User: The target is small ubiquitin-related modifier 2 (SUMO2): MNNDHINLKVAGQDGSVVQFKIKRHTPLSKLMKAYCERQGLSMRQIRFRFDGQPINETDTPAQLEMEDEDTIDVFQQ

The starting binder is a nanobody: QVQLQESGGGLVQPGGSLRLSCAASGSGFSLADLGWYRQPPGKQREWVATINKKGKIRYADSVKGRFAISRDNAKNTVYLQMNDLKPEDTAVYYCNAIVRLRNSWGQGTQVTVSS

Here is the predicted structure of the unmutated complex.
């Protein structure tokens, strides 16, 4: 298994869950942009939270101490 | 898909306790990440606590030390023990399960903390 990568779930309030594989040191903005593109949403329409805390564009999975199979919550603005 | 039903809500005085239960039907409960969220009057739904399928527990800062989440895989049930309740804990409490890439919610149970 590749120790550089983790799998993260992005859970929408509509019941959908989209899974992303991302390197631990890659900014989460890359995941957030990919999610918006896939779902047809703009970044201004939604907010991303991990353990109740907003995710900043420069945050990385390593900095937030995310583990494999962790979940990011998405909320509508 | 997992179906969730909360119970145990009610009216309680400040400083009181309640235990919420969430019974799950369907398969895969032992593989689920489970959580509790709440929606205070006029506010957005907010995260309260999570217990993942490996048993790792996390709490929102506002409830840490007062609330305890637990799961019983044999009964397909997740619990939220709420102690030292405050008026700001007033909300509809929702049980949540993520299993097989589906995010399921219960209907909610009302908790009201008031004199």
């Amino acid at each position: 298994m590749n120790n550089d990568h983790i799998n993260l779930k992005v859970a929408g309030q509509d019941g959908s869950v989209v899974q992303f594989k991302i390197k631990r040191h890659t900014p989460l903005s890359k995941l957030m942009k990919a999610y918006c593109e896939r779902q047809g949403l703009s970044m201004r329409q939604i907010r991303f939270r991990f353990d109740g805390q907003p995710i900043n564009e420069t945050d990385t999975p390593a900095q937030l101490e995310m583990e494999d199979e962790d979940t990011i919550d998405v909320f509508q603005q | 898909q997992v179906q969730l039903q909360e119970s145990g809500g009610g009216l309680v005085q400040p400083g009181g306790s309640l235990r919420l239960s969430c019974a799950a039907s369907g398969s895969g409960f032992s593989l689920a990440d489970l959580g509790w969220y709440r929606q205070p009057p006029g506010k957005q739904r907010e995260w309260v606590a999570t217990i993942n399928k490996k048993g790792k527990i996390r709490y929102a800062d506002s409830v840490k030390g007062r609330f305890a989440i637990s799961r019983d895989n044999a009964k397909n049930t997740v619990y939220l023990q709420m102690n030292d309740l405050k008026p700001e804990d007033t909300a509809v409490y929702y049980c949540n399960a993520i299993v097989r890439l589906r995010n399921s919610w219960g209907q909610g149970t009302q908790v009201t903390v008031s004199s």

Where does it sit?

Model: It covers target strands and neighboring loops. With each chain numbered sequentially, binder D33 in CDR1 pairs with target K9, while K56 and R58 in CDR2 pair with target E67 and D51. CDR3 lies along target G12, G15 and V17, and the framework reaches target D51, G52, D73 and Q76. All structures and binding outcomes here are computed rather than measured.

User: What does I98L in CDR3 do?

Model: Predicted binding is much weaker. Binder I98 only grazes target K9, A11, V17 and T71, and the leucine design cannot be placed reliably, so contacts do not explain the loss.

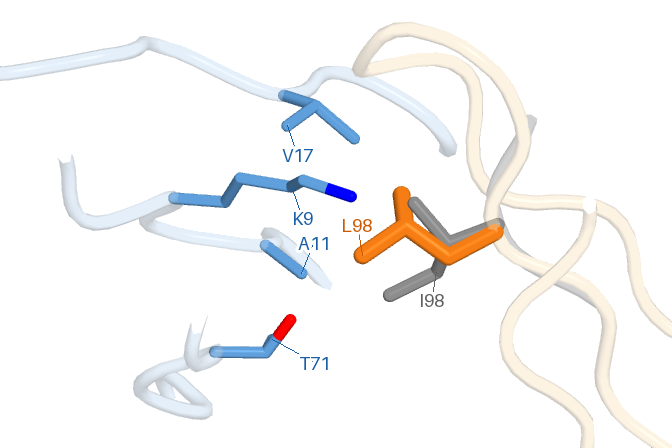
I98L overlaid on the earlier pose, with the old side chain gray, the new one orange, and target K9, A11, V17 and T71 blue. These views use one predicted model apiece and draw its polar contacts as dashes; a bond that most other predictions lack is treated as absent in the text.

User: And N103L, also in CDR3?

Model: It comes out ahead in the prediction and is carried forward. Leucine gives up asparagine's hydrogen bond to the target G12 backbone but keeps the packing and backbone hydrogen bond with target G15. A nonpolar side chain may fit comfortably against this glycine, though no new contact accounts for the gain.

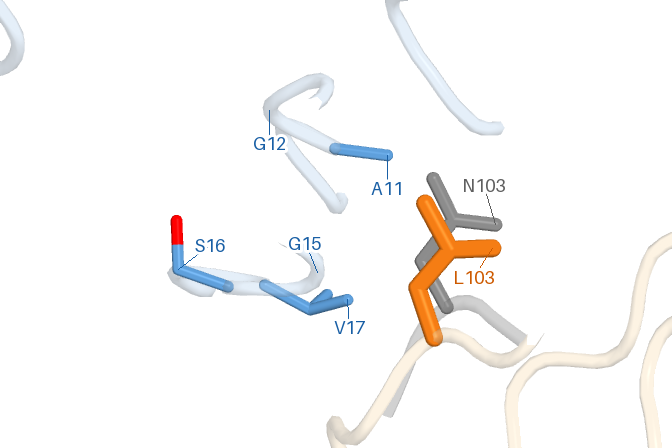
N103L beside target A11, G12, G15, S16 and V17.

User: What about I98L with L103 in place?

Model: Computed binding goes down, so I98 stays. Isoleucine now rests against target V17, and leucine touches both that residue and target K9. The added contact brings no benefit, perhaps because moving the side chain's branch spoils the fit.

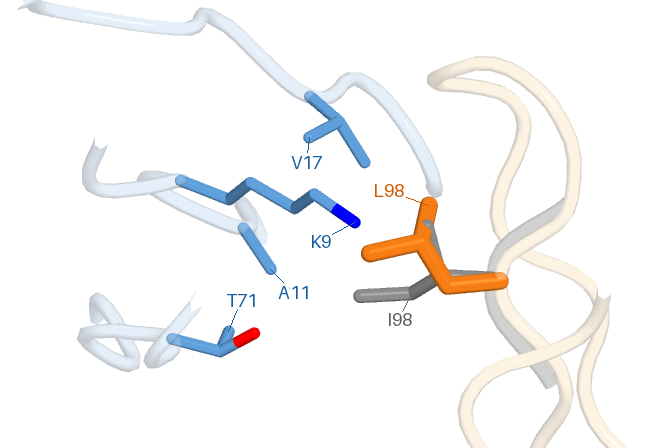
I98L near target K9, A11, V17 and T71.

User: How does L101Q in CDR3 fare?

Model: It is a predicted loss. Leucine lies against target K9, V17 and Q19, whereas glutamine keeps the V17 contact and hydrogen-bonds to Q19. That bond apparently does not repay the lost nonpolar packing.

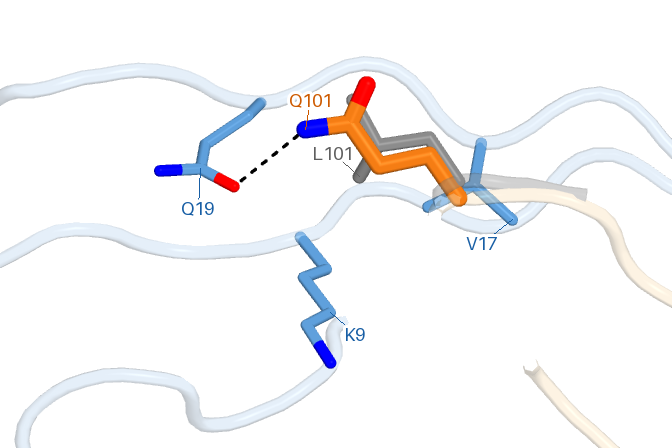
L101Q with target K9, V17 and Q19.

User: What happens with R58K in CDR2?

Model: Predicted binding is stronger, making K58 with L103 the best design so far. Lysine preserves arginine's salt bridges to target D51 and D70 and adds packing against D51. Its smaller charged group may settle more closely into this acidic patch.

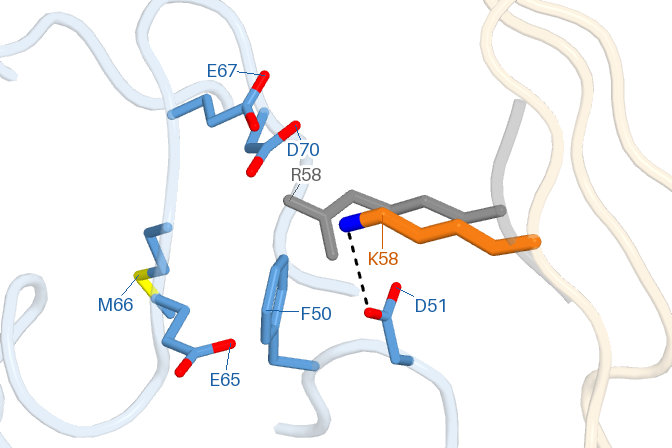
R58K among target F50, D51, E65, M66, E67 and D70.

User: And L103V?

Model: This substitution is computed to be unfavorable. Valine keeps both interactions with target G15 and also touches target A11, but binder L101 loses contact with target K9. Branching next to the backbone may shift the loop.

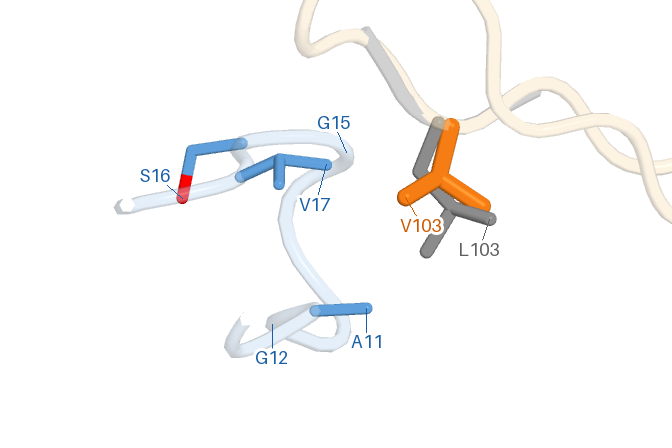
L103V beside target A11, G12, G15, S16 and V17.

User: What about K58R and I98E together?

Model: The pair comes out behind in the prediction, and the binder sits differently. Position 58 trades its salt bridges for a hydrogen bond to target Q53. Position 98 leaves target V17 and T71, pairs with target R49, and presses against target F75 and the like-charged D73. Neither substitution can be blamed alone.

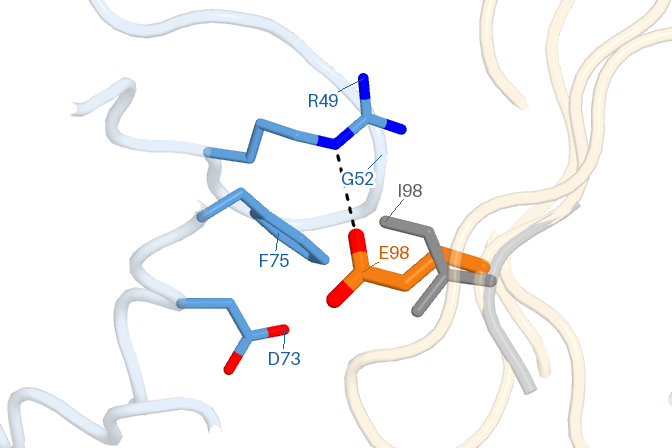
I98E near target R49, G52, D73 and F75, with the old binder overlaid on the new pose.

User: What does D33Y in CDR1 do?

Model: Computed binding drops sharply. The salt bridge to target K9 gives way to tyrosine packing against target T71. Lost charge pairing, added bulk or both could be responsible.

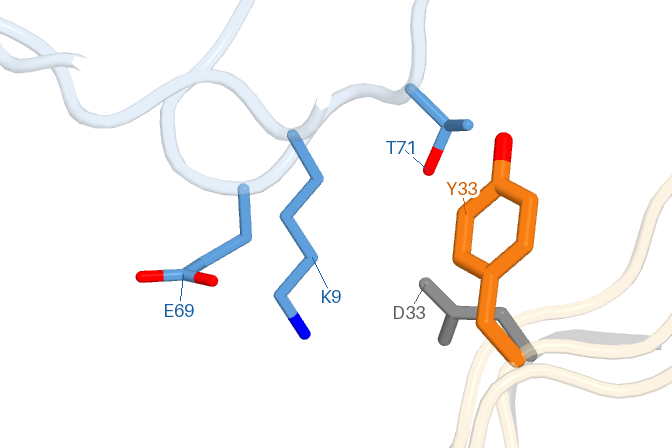
D33Y with target K9, E69 and T71.

User: And K58H combined with I98L?

Model: That is a large predicted loss. Binder K58 pairs with target D51 and D70, and I98 touches target V17 and T71, but the variant has no dependable pose to compare. Mostly neutral histidine would probably weaken those salt bridges, although I98L is also unfavorable alone in earlier designs.

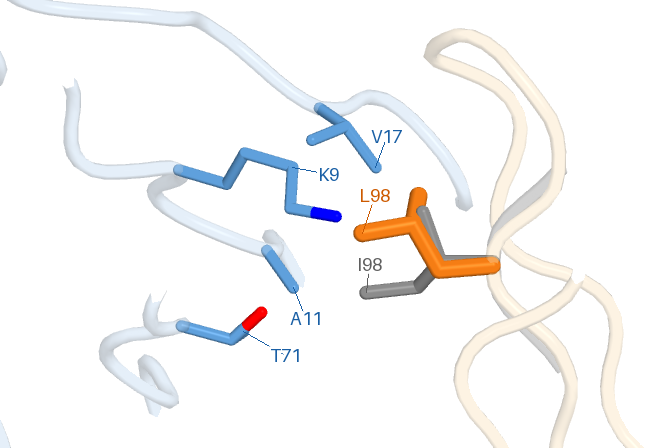
I98L overlaid on the earlier pose, near target K9, A11, V17 and T71.

User: How about K58V?

Model: Predicted binding is weaker. Valine still touches target D51 but cannot form lysine's salt bridges. Binder K56 picks up target D70, apparently without compensating, which suggests that positive charge matters at position 58 itself.

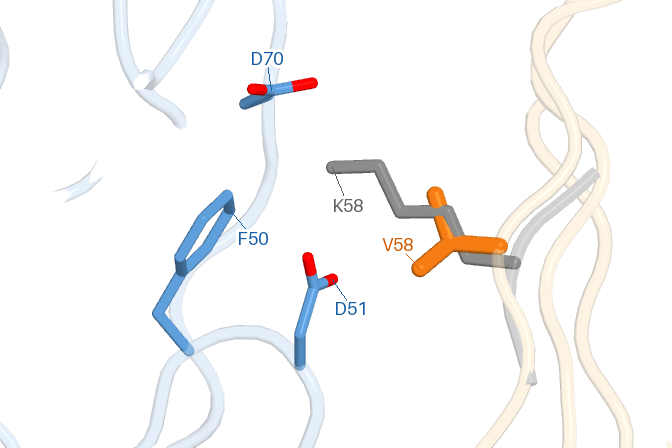
K58V beside target F50, D51 and D70.

User: What happens with L103Y?

Model: It falls far behind in the prediction. Tyrosine retains leucine's interactions with target G15 and spreads over target A11, G12 and V17. The contacts show no obvious penalty, but a rigid ring may be awkward so near the target backbone.

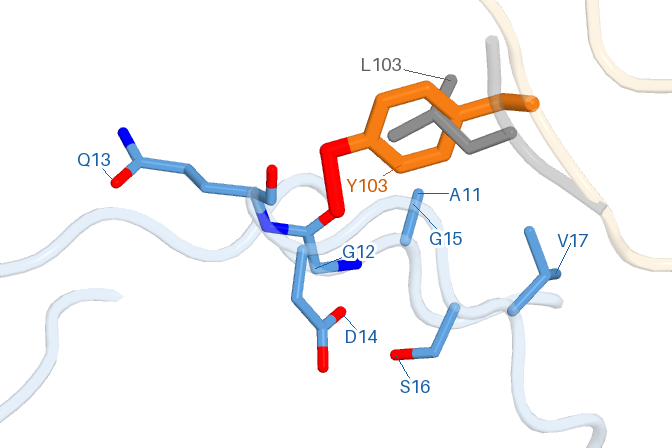
L103Y among target A11, G12, Q13, D14, G15, S16 and V17.

User: And L103F?

Model: Computed binding goes down steeply. Leucine holds against target G15, whereas the phenylalanine design finds no trustworthy placement. Together with tyrosine, this suggests that aromatic rings suit the position poorly.

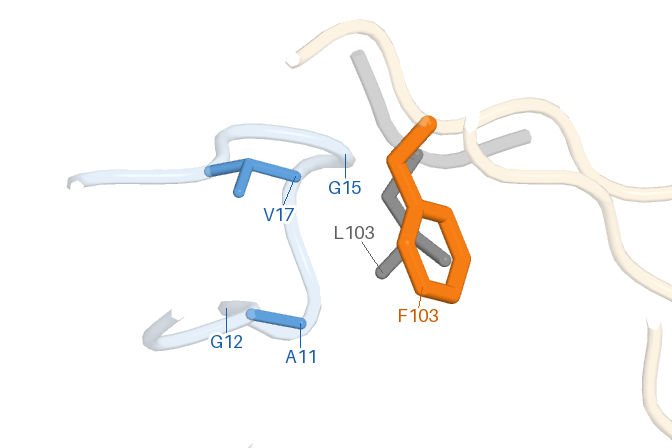
L103F with target A11, G12, G15 and V17.

User: What does I98V do?

Model: It brings a predicted loss. Isoleucine spans target V17 and T71, while the shorter valine reaches only V17. Given the leucine results, both length and branching seem to matter.

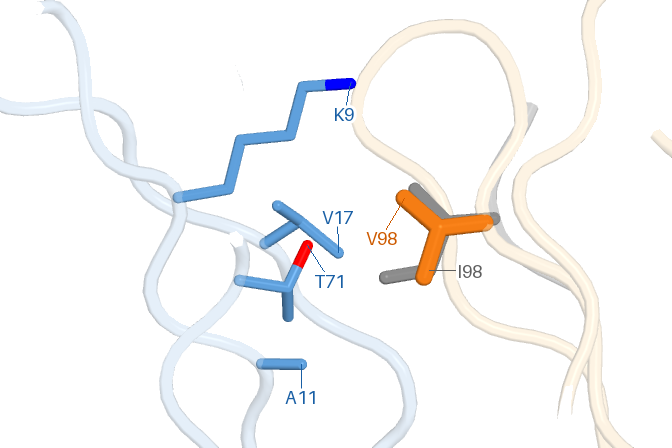
I98V near target K9, A11, V17 and T71.

User: What about I98E with R102S, both in CDR3?

Model: They are computed to be strongly unfavorable, and the pose changes. Position 98 again abandons target V17 and T71 for a salt bridge with target R49 and contact with target F75 and D73, whose negative charge may repel it. Binder R102 only brushes target G15 and V17, and serine just skims target F75. Their separate effects are unresolved.

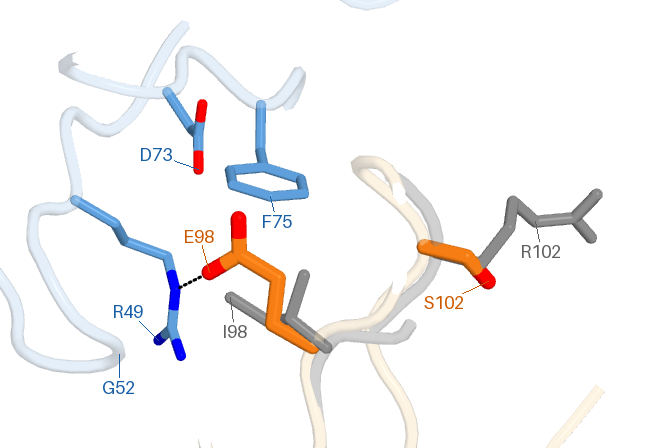
I98E and R102S with target R49, G52, D73 and F75, the old binder overlaid on the new pose.

User: How do R100G and L103R in CDR3 fare together?

Model: Computed binding goes up, and both join K58 in the best design so far. Binder R100 has no consistent partner, whereas G100 hydrogen-bonds through its backbone to target K9. R103 keeps the interactions with target G15, touches target A11, hydrogen-bonds to the target A11 and G12 backbones, and forms a salt bridge with target D73.

Binder W105 also gains a hydrogen bond to the target Q13 backbone, while binder D33 and L101 lose target K9, and I98 loses target V17. Glycine may let the loop adjust as arginine reaches its polar partners, but neither substitution is tested alone.

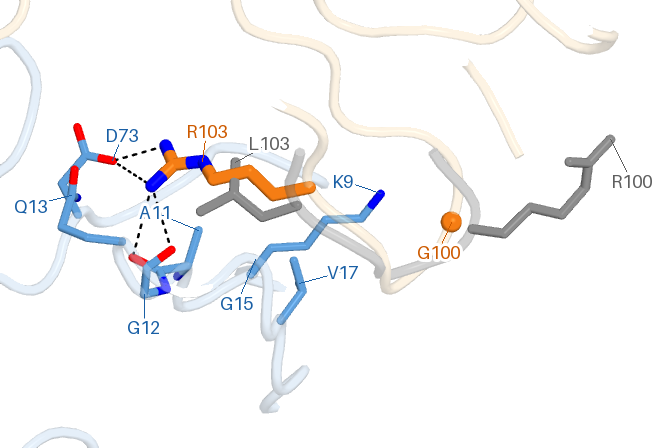
R100G and L103R among target K9, A11, G12, Q13, G15, V17 and D73.

User: What does R103I do from there?

Model: Predicted binding is far weaker. Isoleucine rests on target G15 and V17 without arginine's hydrogen bonds or salt bridge, and binder W105 loses its bond to target Q13. Since G100 remains, arginine's polar network appears important in this loop.

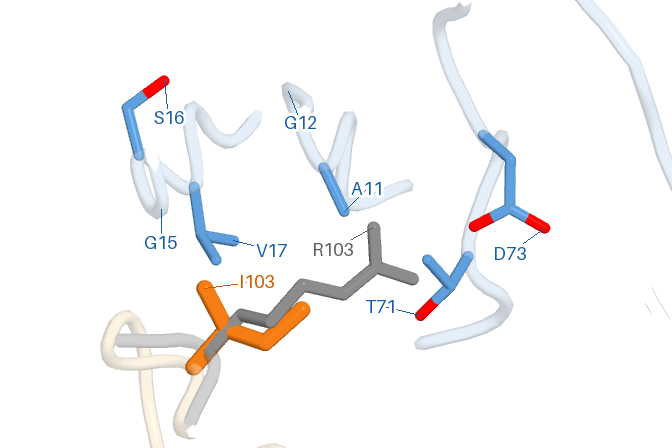
R103I beside target A11, G12, G15, S16, V17, T71 and D73.

User: And L101F together with R103I?

Model: The design comes out far behind in the prediction. Position 101 swaps packing against target V17 for a backbone hydrogen bond with it. I103 touches target A11, G15 and V17 and keeps the G15 backbone bond, but lacks arginine's other polar links. Binder D33 regains target K9 and I98 regains target V17, while binder G100 and W105 lose their hydrogen bonds. R103I alone is already costly, so phenylalanine's effect is unclear.

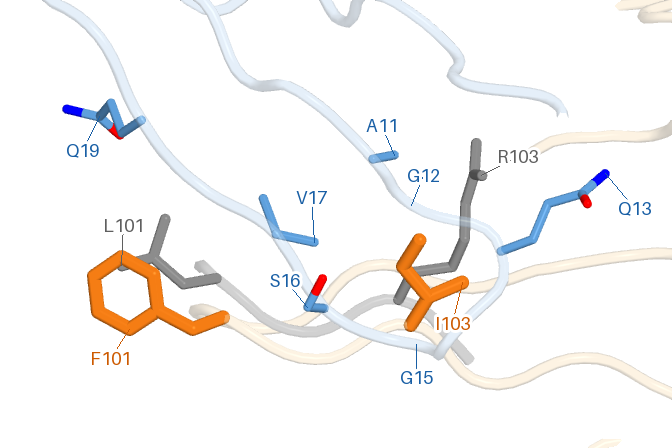
L101F and R103I with target A11, G12, Q13, G15, S16, V17 and Q19.

User: Which design is best overall?

Model: The one carrying R58K, R100G and N103R relative to the start. Its predicted binding is much stronger, and its interface is modelled with confidence.

Its sequence is: QVQLQESGGGLVQPGGSLRLSCAASGSGFSLADLGWYRQPPGKQREWVATINKKGKIKYADSVKGRFAISRDNAKNTVYLQMNDLKPEDTAVYYCNAIVGLRRSWGQGTQVTVSS

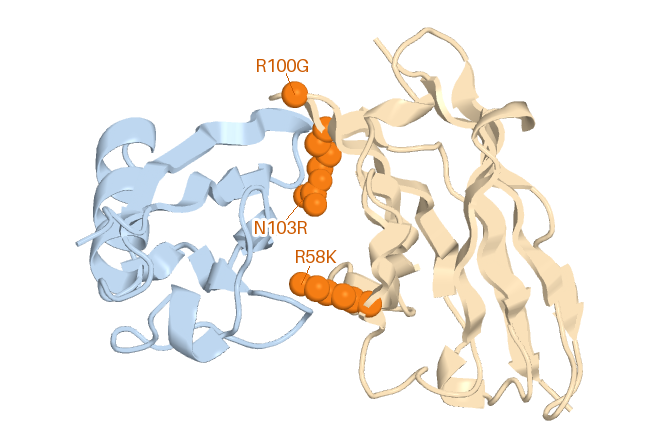
The whole final complex, with the target pale blue, the binder pale orange, and side chains that differ from the start as orange spheres.

User: What does this target want from a binder?

Model: The predictions favor positive side chains facing its acidic residues: binder K58 at target D51 and D70, K56 at target E67, K53 at target E69, and R103 at target D73. Alongside G100, whose backbone bonds to target K9, that long, flexible arginine also engages the target backbone at A11, G12 and G15.

They also favor aliphatic packing, with binder I98 against target T71 and L101 against target V17. The framework adds contacts that no substitution tests: Y37 with target D73, Q44 with target Q76, W47 with target D51 and G52, and W105 with target Q13.

In the binder, the predictions argue against aromatic or beta-branched residues at 103, valine at 58, glutamine at 101 and tyrosine at 33. At 98, even leucine and valine are disfavored, and both designs containing glutamate shift pose and lose computed binding.